Mutating a minibinder against a Hyphomicrobium DUF4143 domain-containing protein

Target, a DUF4143 domain-containing protein from Hyphomicrobium: MTLLMREIMVALTGKRFPLEDEKATQSAIWDVFRFQTVYGASREVRVAGGIIDFLIDDVGIEVKIKGQAASIMRQLRAYADEPAISGLILVTSKPVALGPTIGGKPVAVFDMARAWL

Starting binder: PGKKVTKNRLDFLRTANDLLARARRRIAEGGVSGERMRELEEEERILEIIIPRYLERLPRAVAA

Predicted starting complex, target first:
């Protein structure tokens, strides 16, 4: 996990995000990122594999509340092909087991339910 | 919007300091695998880099 990825994980830690509506969740997370001024943040960025929810420097962040683990993994693997992305964070309300890398790039999982603890 | 930036930085620092304190306690307690100990020490090192960067971004009146 890179220094920036850990910084992003800390920025999300201890915050309460809505867990029932993915758009509301994304808006709440965007409020964290847009007011964190150490690195610029963008949302809904076209990259290899589609449109990723957030990009901060070279770290891609995808929010998933619904969907099967296999579908999520395919999407993350597709994002890992993007040259502008050097690391990925999955922000989720479900337990998802990921290895430490996807496509040779570091990956991390932020479990929004555990941020309440 | 400047007030929200300052609030977010203070919230970040509170969280980061709590995580650093927890990491230091776990390191001091020991009784974990060598791999887990290396993870805790890396977390401590990373937080020790990150915290000063956010302190530098606070207004001086707030940081004092």
């Amino acid at each position: 996990m890179t220094l920036l990825m850990r910084e992003i994980m800390v920025a999300l830690t201890g915050k309460r995000f809505p867990l029932e509506d993915e758009k509301a969740t994304q808006s709440a997370i965007w409020d964290v990122f847009r007011f964190q001024t150490v690195y610029g943040a963008s949302r809904e960025v076209r990259v290899a594999g589609g449109i990723i929810d957030f990009l901060i420097d070279d770290v891609g962040i995808e929010v998933k509340i619904k969907g099967q683990a296999a579908s999520i993994m395919r999407q993350l693997r597709a994002y890992a092909d993007e040259p502008a992305i050097s690391g990925l964070i999955l922000v989720t309300s479900k337990p998802v087991a990921l290895g430490p890398t996807i496509g040779g790039k570091p990956v991390a999982v932020f479990d929004m339910a555990r941020a309440w603890l | 919007p400047g007030k929200k930036v300052t609030k977010n930085r203070l919230d970040f620092l509170r969280t980061a300091n709590d995580l650093l304190a927890r990491a230091r306690r776990r390191i001091a307690e020991g009784g974990v695998s060598g791999e887990r100990m290396r993870e805790l020490e890396e977390e401590e090192r990373i937080l020790e880099i990150i915290i000063p960067r956010y302190l530098e971004r606070l207004p001086r009146a707030v940081a004092a």

All structures and effects on binding described here were computed rather than measured.

1. The first variant combined Pro1Ser, Asn8Asp, Phe12Met and Leu47Glu. In the starting binder, Pro1 had no lasting target contact, Asn8 and Phe12 in helix 1 met target Phe35 and target Glu7, Val10 and Ala11, respectively, and Leu47 in helix 2 grazed target Val10. Considered together, these mutations greatly worsened predicted binding, so the starting design remained the reference, the best design so far. The variant could not be placed reliably on the target, leaving no contacts to explain the drop.

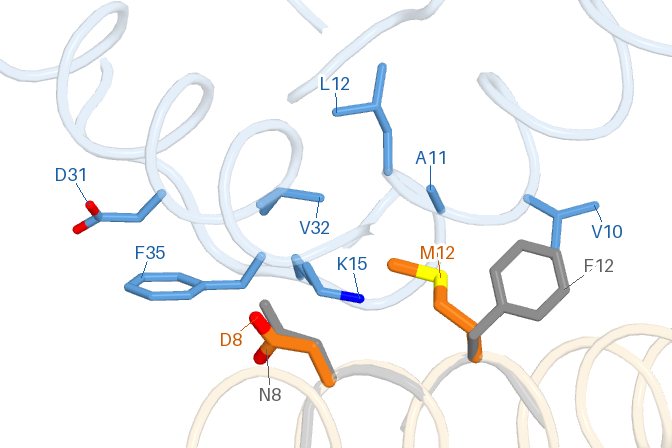
Phe12Met and Asn8Asp overlaid on the reference pose near target Val10, Ala11 and Phe35, with old side chains gray, new ones orange and target residues blue. The close-ups each come from a single predicted structure, whose polar contacts are dashed; only those that persist from model to model count as bonds in the text.

2. Asn8Trp enlarged a helix 1 residue that lay against target Phe35. The variant was predicted to bind about equally well and was not kept. The indole reached target Lys15, Asp31, Val32, Phe35 and Gln36, but binder Arg53 and Tyr54 lost their bonds to target Glu7 as binder Arg57 gained one. The gains and losses may have cancelled.

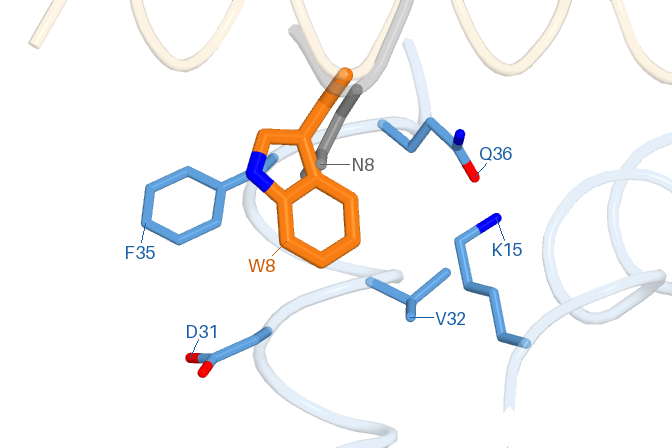
Asn8Trp with target Lys15, Asp31, Val32, Phe35 and Gln36.

3. Phe12Trp changed the binder ring resting on target Glu7, Val10 and Ala11. Modelled binding under this mutation was improved, and the variant became the reference. Tryptophan kept those contacts and added a hydrogen bond to the target Glu7 backbone, while binder Arg57 replaced Arg53 as that glutamate's salt bridge partner. A larger ring with an NH donor probably suited this partly polar patch.

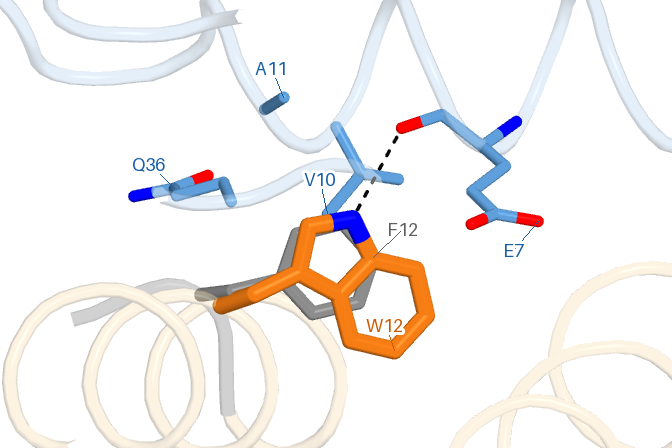
Phe12Trp with target Glu7, Val10, Ala11 and Gln36.

4. Arg9Tyr replaced a helix 1 arginine that only brushed the target loop from Phe35 to Val38. The result was parity in predicted affinity, and the reference stood. The tyrosine merely skimmed target Gln36, which suggests that neither side chain contributed much in this background.

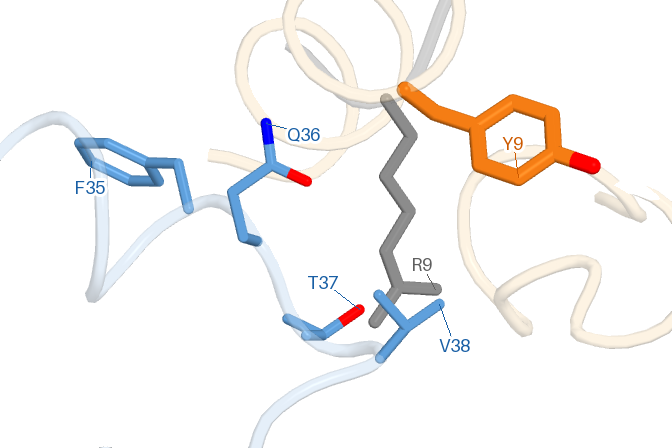
Arg9Tyr beside the target loop from Phe35 to Val38.

5. Lys4Leu and Ala16Met came together in helix 1, where Lys4 leaned on target Phe35 and Ala16 scarcely reached target Val10. Following these mutations, computed binding was sharply reduced, and both were discarded. No dependable model of the complex emerged, so the cause stayed unknown.

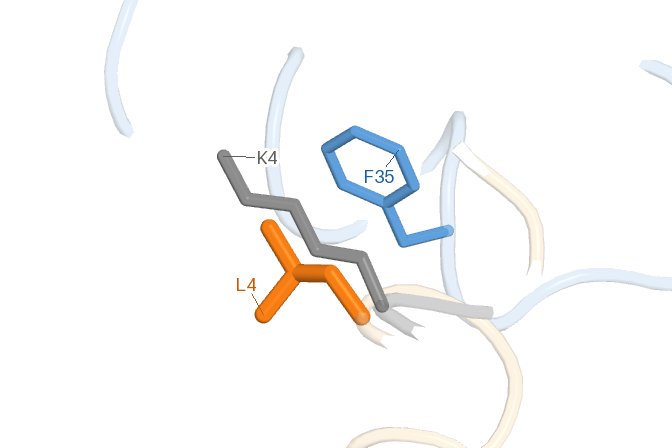
Lys4Leu overlaid on the reference pose beside target Phe35.

6. Arg9Tyr returned alongside Arg36Glu, Tyr54Trp and Pro59Ala. Binder Arg9 skirted the target loop, binder Arg36 and Pro59 had no stable target partners, and Tyr54 in helix 2 touched target Glu7 and hydrogen-bonded to the target Gln36 backbone. Taken as a set, the mutations improved predicted binding, and all four entered the reference. Binder Trp54 hydrogen-bonded to target Glu7 and covered target Val10 and Ala11, while binder Trp12 shifted toward target Val32. Binder Tyr9 now lay on target Gln36 and hydrogen-bonded to target Thr37, and binder Asn8 bonded to the target backbone. Since Arg9Tyr alone had been neutral, a rearrangement around the new indole may have brought the tyrosine into play.

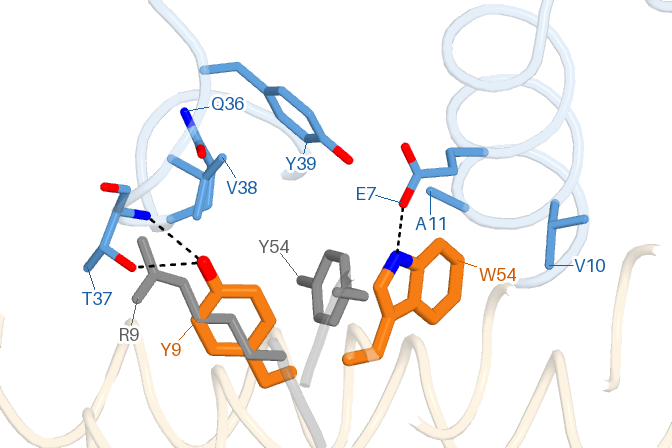
Tyr54Trp and Arg9Tyr with target Glu7, Val10, Ala11, Gln36 and Thr37.

7. This variant carried Lys4Ser, Tyr9Asp, Trp12Phe and Trp54Tyr. Binder Lys4 and Tyr9 had lined the target loop from Phe35 to Thr37, binder Trp12 had sat among target Ala11, Val32, Phe33, Gln36 and Tyr39, and binder Trp54 had covered target Glu7, Val10 and Ala11. The variant was expected to bind far worse and was dropped. Binder Asp9 still hydrogen-bonded to target Thr37, but Ser4 left target Phe35, and the smaller rings returned to roughly their starting sites. Losing the indoles plausibly mattered, although no mutation was isolated.

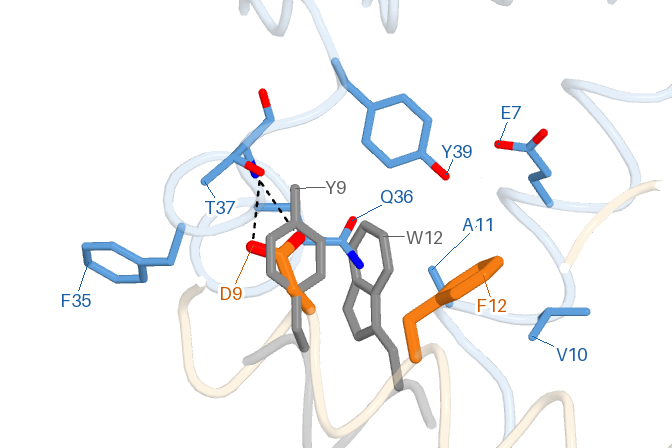
Trp12Phe and Tyr9Asp with target Glu7, Val10, Ala11, Gln36 and Thr37.

8. Tyr9Arg reverted only the binder tyrosine that lay on target Gln36 and hydrogen-bonded to the side chain and backbone of target Thr37. Predicted binding under this reversion was severely impaired, so tyrosine stayed. Arginine still bonded to the threonine side chain but lost the other contacts, and binder Arg57 lost its salt bridge to target Glu7. A swap that had been neutral earlier now mattered greatly, probably because the surrounding interface had changed.

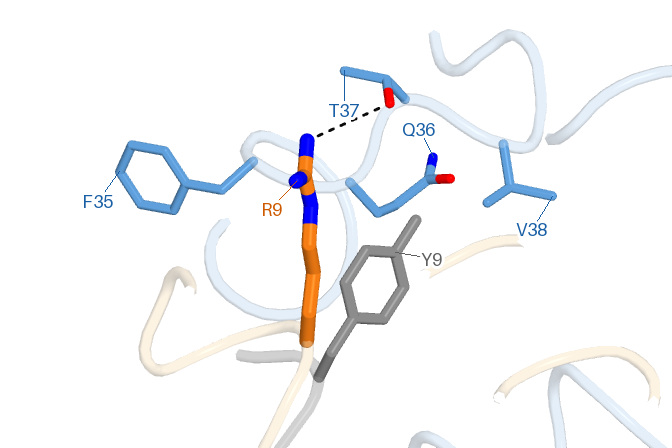
Tyr9Arg with target Phe35, Gln36, Thr37 and Val38.

9. Ile49Val trimmed a helix 2 side chain touching target Leu3. This led to essentially equal predicted affinity, and the reference was unchanged. Valine still reached that leucine, as binder Arg53 now did, so the extra carbon of isoleucine seemed dispensable.

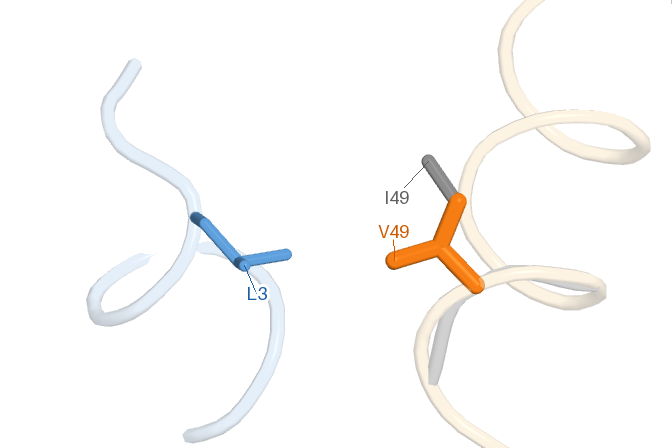
Ile49Val beside target Leu3.

10. Trp12Phe shrank the binder ring nestled among target Ala11, Val32, Phe33, Gln36 and Tyr39. Following this mutation, modelled binding was reduced, and tryptophan was retained. Phenylalanine held only target Ala11 and Val32, and binder Trp54 lost its hydrogen bond to target Glu7. A new salt bridge from binder Asp11 to target Lys15 apparently could not make up for the ring's shorter reach.

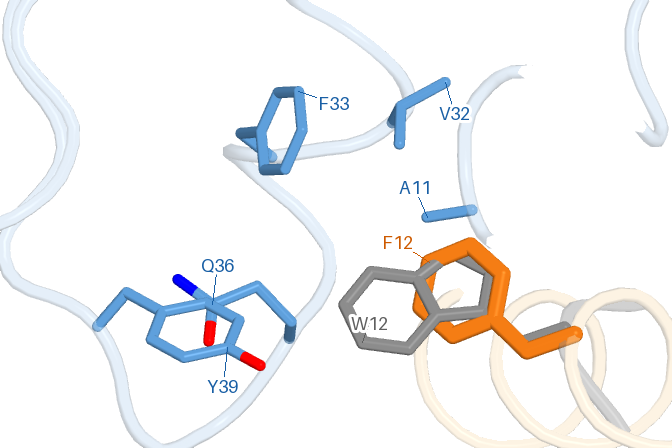
Trp12Phe with target Ala11, Val32, Phe33, Gln36 and Tyr39.

11. Val5Lys and Leu47Ala altered hydrophobic binder residues that contacted target Phe35 and Val10, respectively. Considered as a pair, they made predicted binding much worse and were rejected. Binder Lys5 stretched along target Phe35, Gln36 and Thr37, but Ala47 lost contact with the target, and binder Trp54 and Arg57 lost their bonds to target Glu7. Either the missing leucine or the longer lysine could have unsettled helix 2.

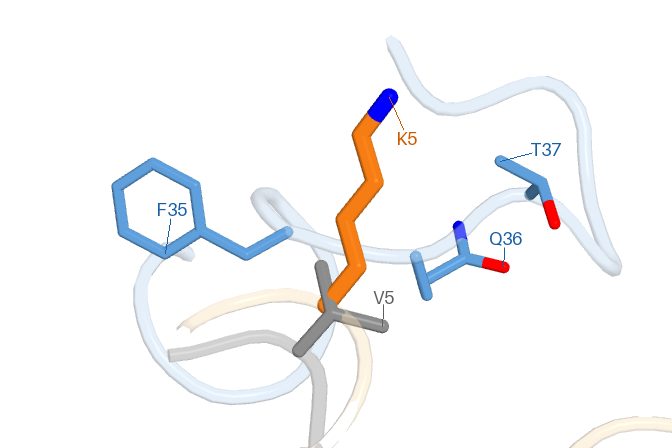
Val5Lys with target Phe35, Gln36 and Thr37.

12. Glu42Pro, Ile50Leu, Arg53Ser and Trp54Tyr all fell in helix 2. Binder Glu42 had formed a salt bridge with target Arg6, while Ile50, Arg53 and Trp54 converged on target Glu7. The variant bound far worse in the model and was set aside. Binder Leu50 still touched the glutamate, but Pro42 and Ser53 had no lasting target contacts and Tyr54 only a faint one. The lost salt bridges, the lost indole hydrogen bond and proline's tendency to disrupt helices may all have contributed.

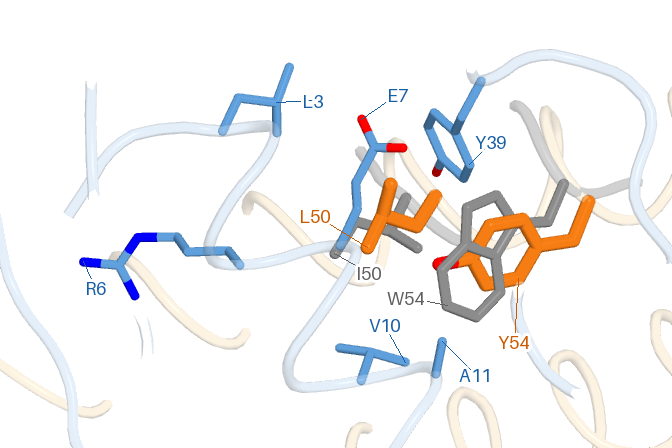
Trp54Tyr and Ile50Leu with target Leu3, Arg6, Glu7 and Val10.

13. Asn8Tyr, Tyr9Phe, Leu19Gln and Leu47Met were tried together. Binder Asn8 had hydrogen-bonded to the backbone of target Val32 and Phe35, and binder Tyr9 to target Thr37. Both leucines had touched target Val10, with Leu19 also reaching target Thr13. Computed binding under this set was heavily impaired, and nothing was carried forward. The new rings made packing contacts without the old hydrogen bonds, while binder Gln19 bonded to target Thr13 and Met47 met target Arg6 and Val10. Weaker polar anchoring around the target loop was a plausible cause.

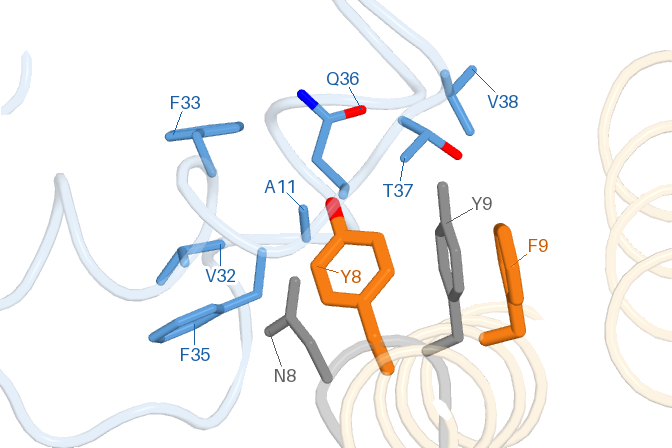
Asn8Tyr and Tyr9Phe with target Val32, Phe35, Gln36, Thr37 and Val38.

14. Lys4Leu and Asn8Tyr changed binder residues that both touched target Phe35, with Asn8 also bonding to the nearby target backbone. The variant gave a large loss of predicted affinity and was not adopted. Both replacements still met the phenylalanine, but position 8 lost its hydrogen bonds and binder Tyr9 lost those to target Thr37. Tryptophan had been tolerated at position 8 before this network formed, so the lost bonds seemed a likelier cause than bulk alone.

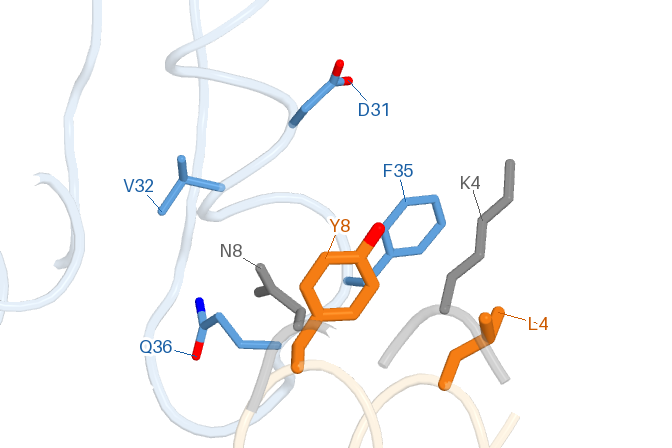
Asn8Tyr and Lys4Leu with target Asp31, Val32, Phe35 and Gln36.

15. Lys4Arg and Tyr9Phe replaced the binder lysine on target Phe35 and the binder tyrosine engaging target Gln36 and Thr37. Following these mutations, expected binding was greatly reduced, and the reference held. Arginine preserved the lysine's contact, whereas binder Phe9 settled against target Val38 without hydrogen bonding. That pointed to the missing hydroxyl, though Tyr9Phe was not tested alone.

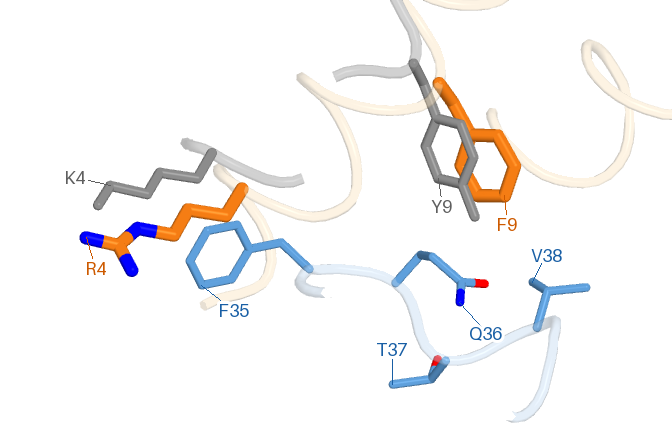
Tyr9Phe and Lys4Arg with target Phe35, Gln36, Thr37 and Val38.

16. Asn8Gln and Ile46Gln put a glutamine in each helix. Binder Asn8 had bonded to the backbone of target Val32 and Phe35, and binder Ile46 had rested against target Arg6. Considered jointly, the mutations improved predicted binding, and both joined the reference. Binder Gln8 hydrogen-bonded to target Gln36 and the Val32 backbone, and binder Tyr9 switched its hydrogen bonding from target Thr37 to Gln36. Binder Gln46 touched target Leu3 and bonded to target Arg6 and the Met1 backbone, while binder Glu43 gained a salt bridge to that arginine. Glutamine's long, polar side chain may have suited either site or both.

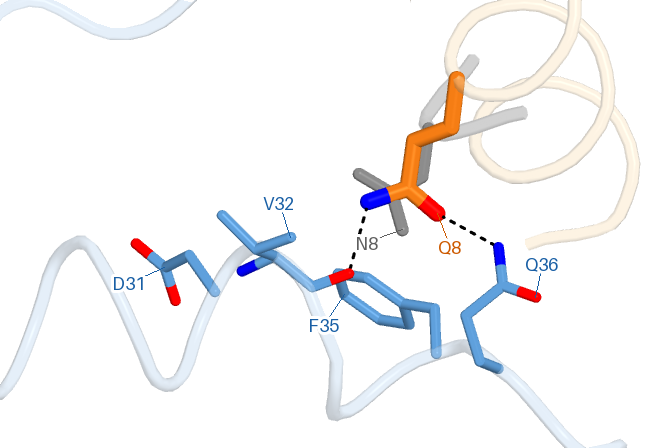
Asn8Gln with target Asp31, Val32, Phe35 and Gln36.

17. Arg57Asn shortened a helix 2 residue that formed a salt bridge with target Glu7, touched target Val38 and hydrogen-bonded to target Tyr39. The variant was predicted to bind worse, so arginine stayed. Asparagine only grazed the valine, and binder Gln8 and Tyr9 lost their hydrogen bonds to target Gln36. Arginine's length and charge were probably needed to span the target's helix and loop.

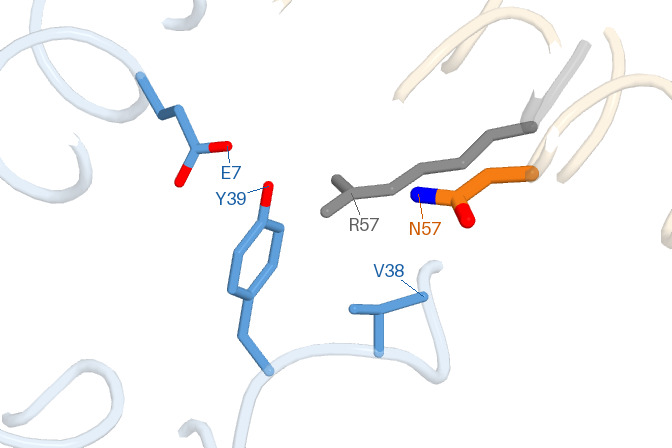
Arg57Asn with target Glu7, Val38 and Tyr39.

The best design was variant 16, with far better predicted binding than the start. It carried Asn8Gln, Arg9Tyr, Phe12Trp, Arg36Glu, Ile46Gln, Tyr54Trp and Pro59Ala.

Final binder: PGKKVTKQYLDWLRTANDLLARARRRIAEGGVSGEEMRELEEEERQLEIIIPRWLERLARAVAA

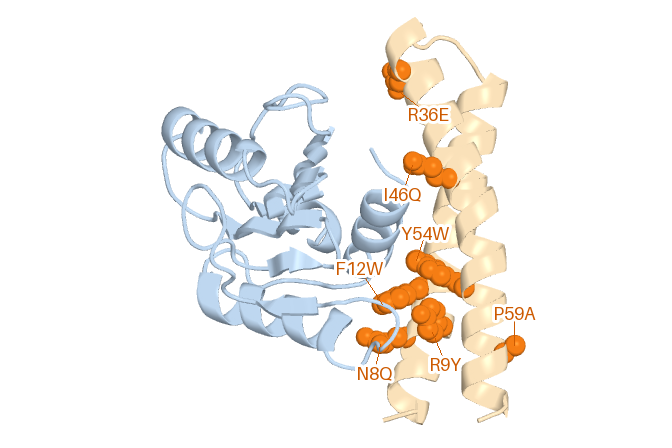
The final complex, with the target pale blue, the binder pale orange and side chains that differ from the start as orange spheres.

In binder helix 1, the predictions favored aromatics that can also hydrogen-bond: Trp12 against target Ala11, Gln36 and Tyr39 and, once Trp54 and its companion mutations were present, Tyr9 at the target loop. Single reversions supported both. A neutral amide appeared to suit position 8, while binder Lys4 and Val5 covered target Phe35, and binder Thr15 and Leu19 covered target Val10.

In helix 2, they favored surrounding target Glu7 with Ile50, Trp54 and the long, positive Arg53 and Arg57, and meeting target Arg6 with acidic Glu43 and polar Gln46. Of these, only Arg57 was tested alone. At position 49, either isoleucine or valine served against target Leu3. The predictions argued against shrinking binder Trp12 or Arg57 or replacing Tyr9 in this setting. Less certainly, since the evidence came from combined mutations, they also disfavored leucine at position 4, tyrosine at 8, replacing Leu47 and putting proline at 42.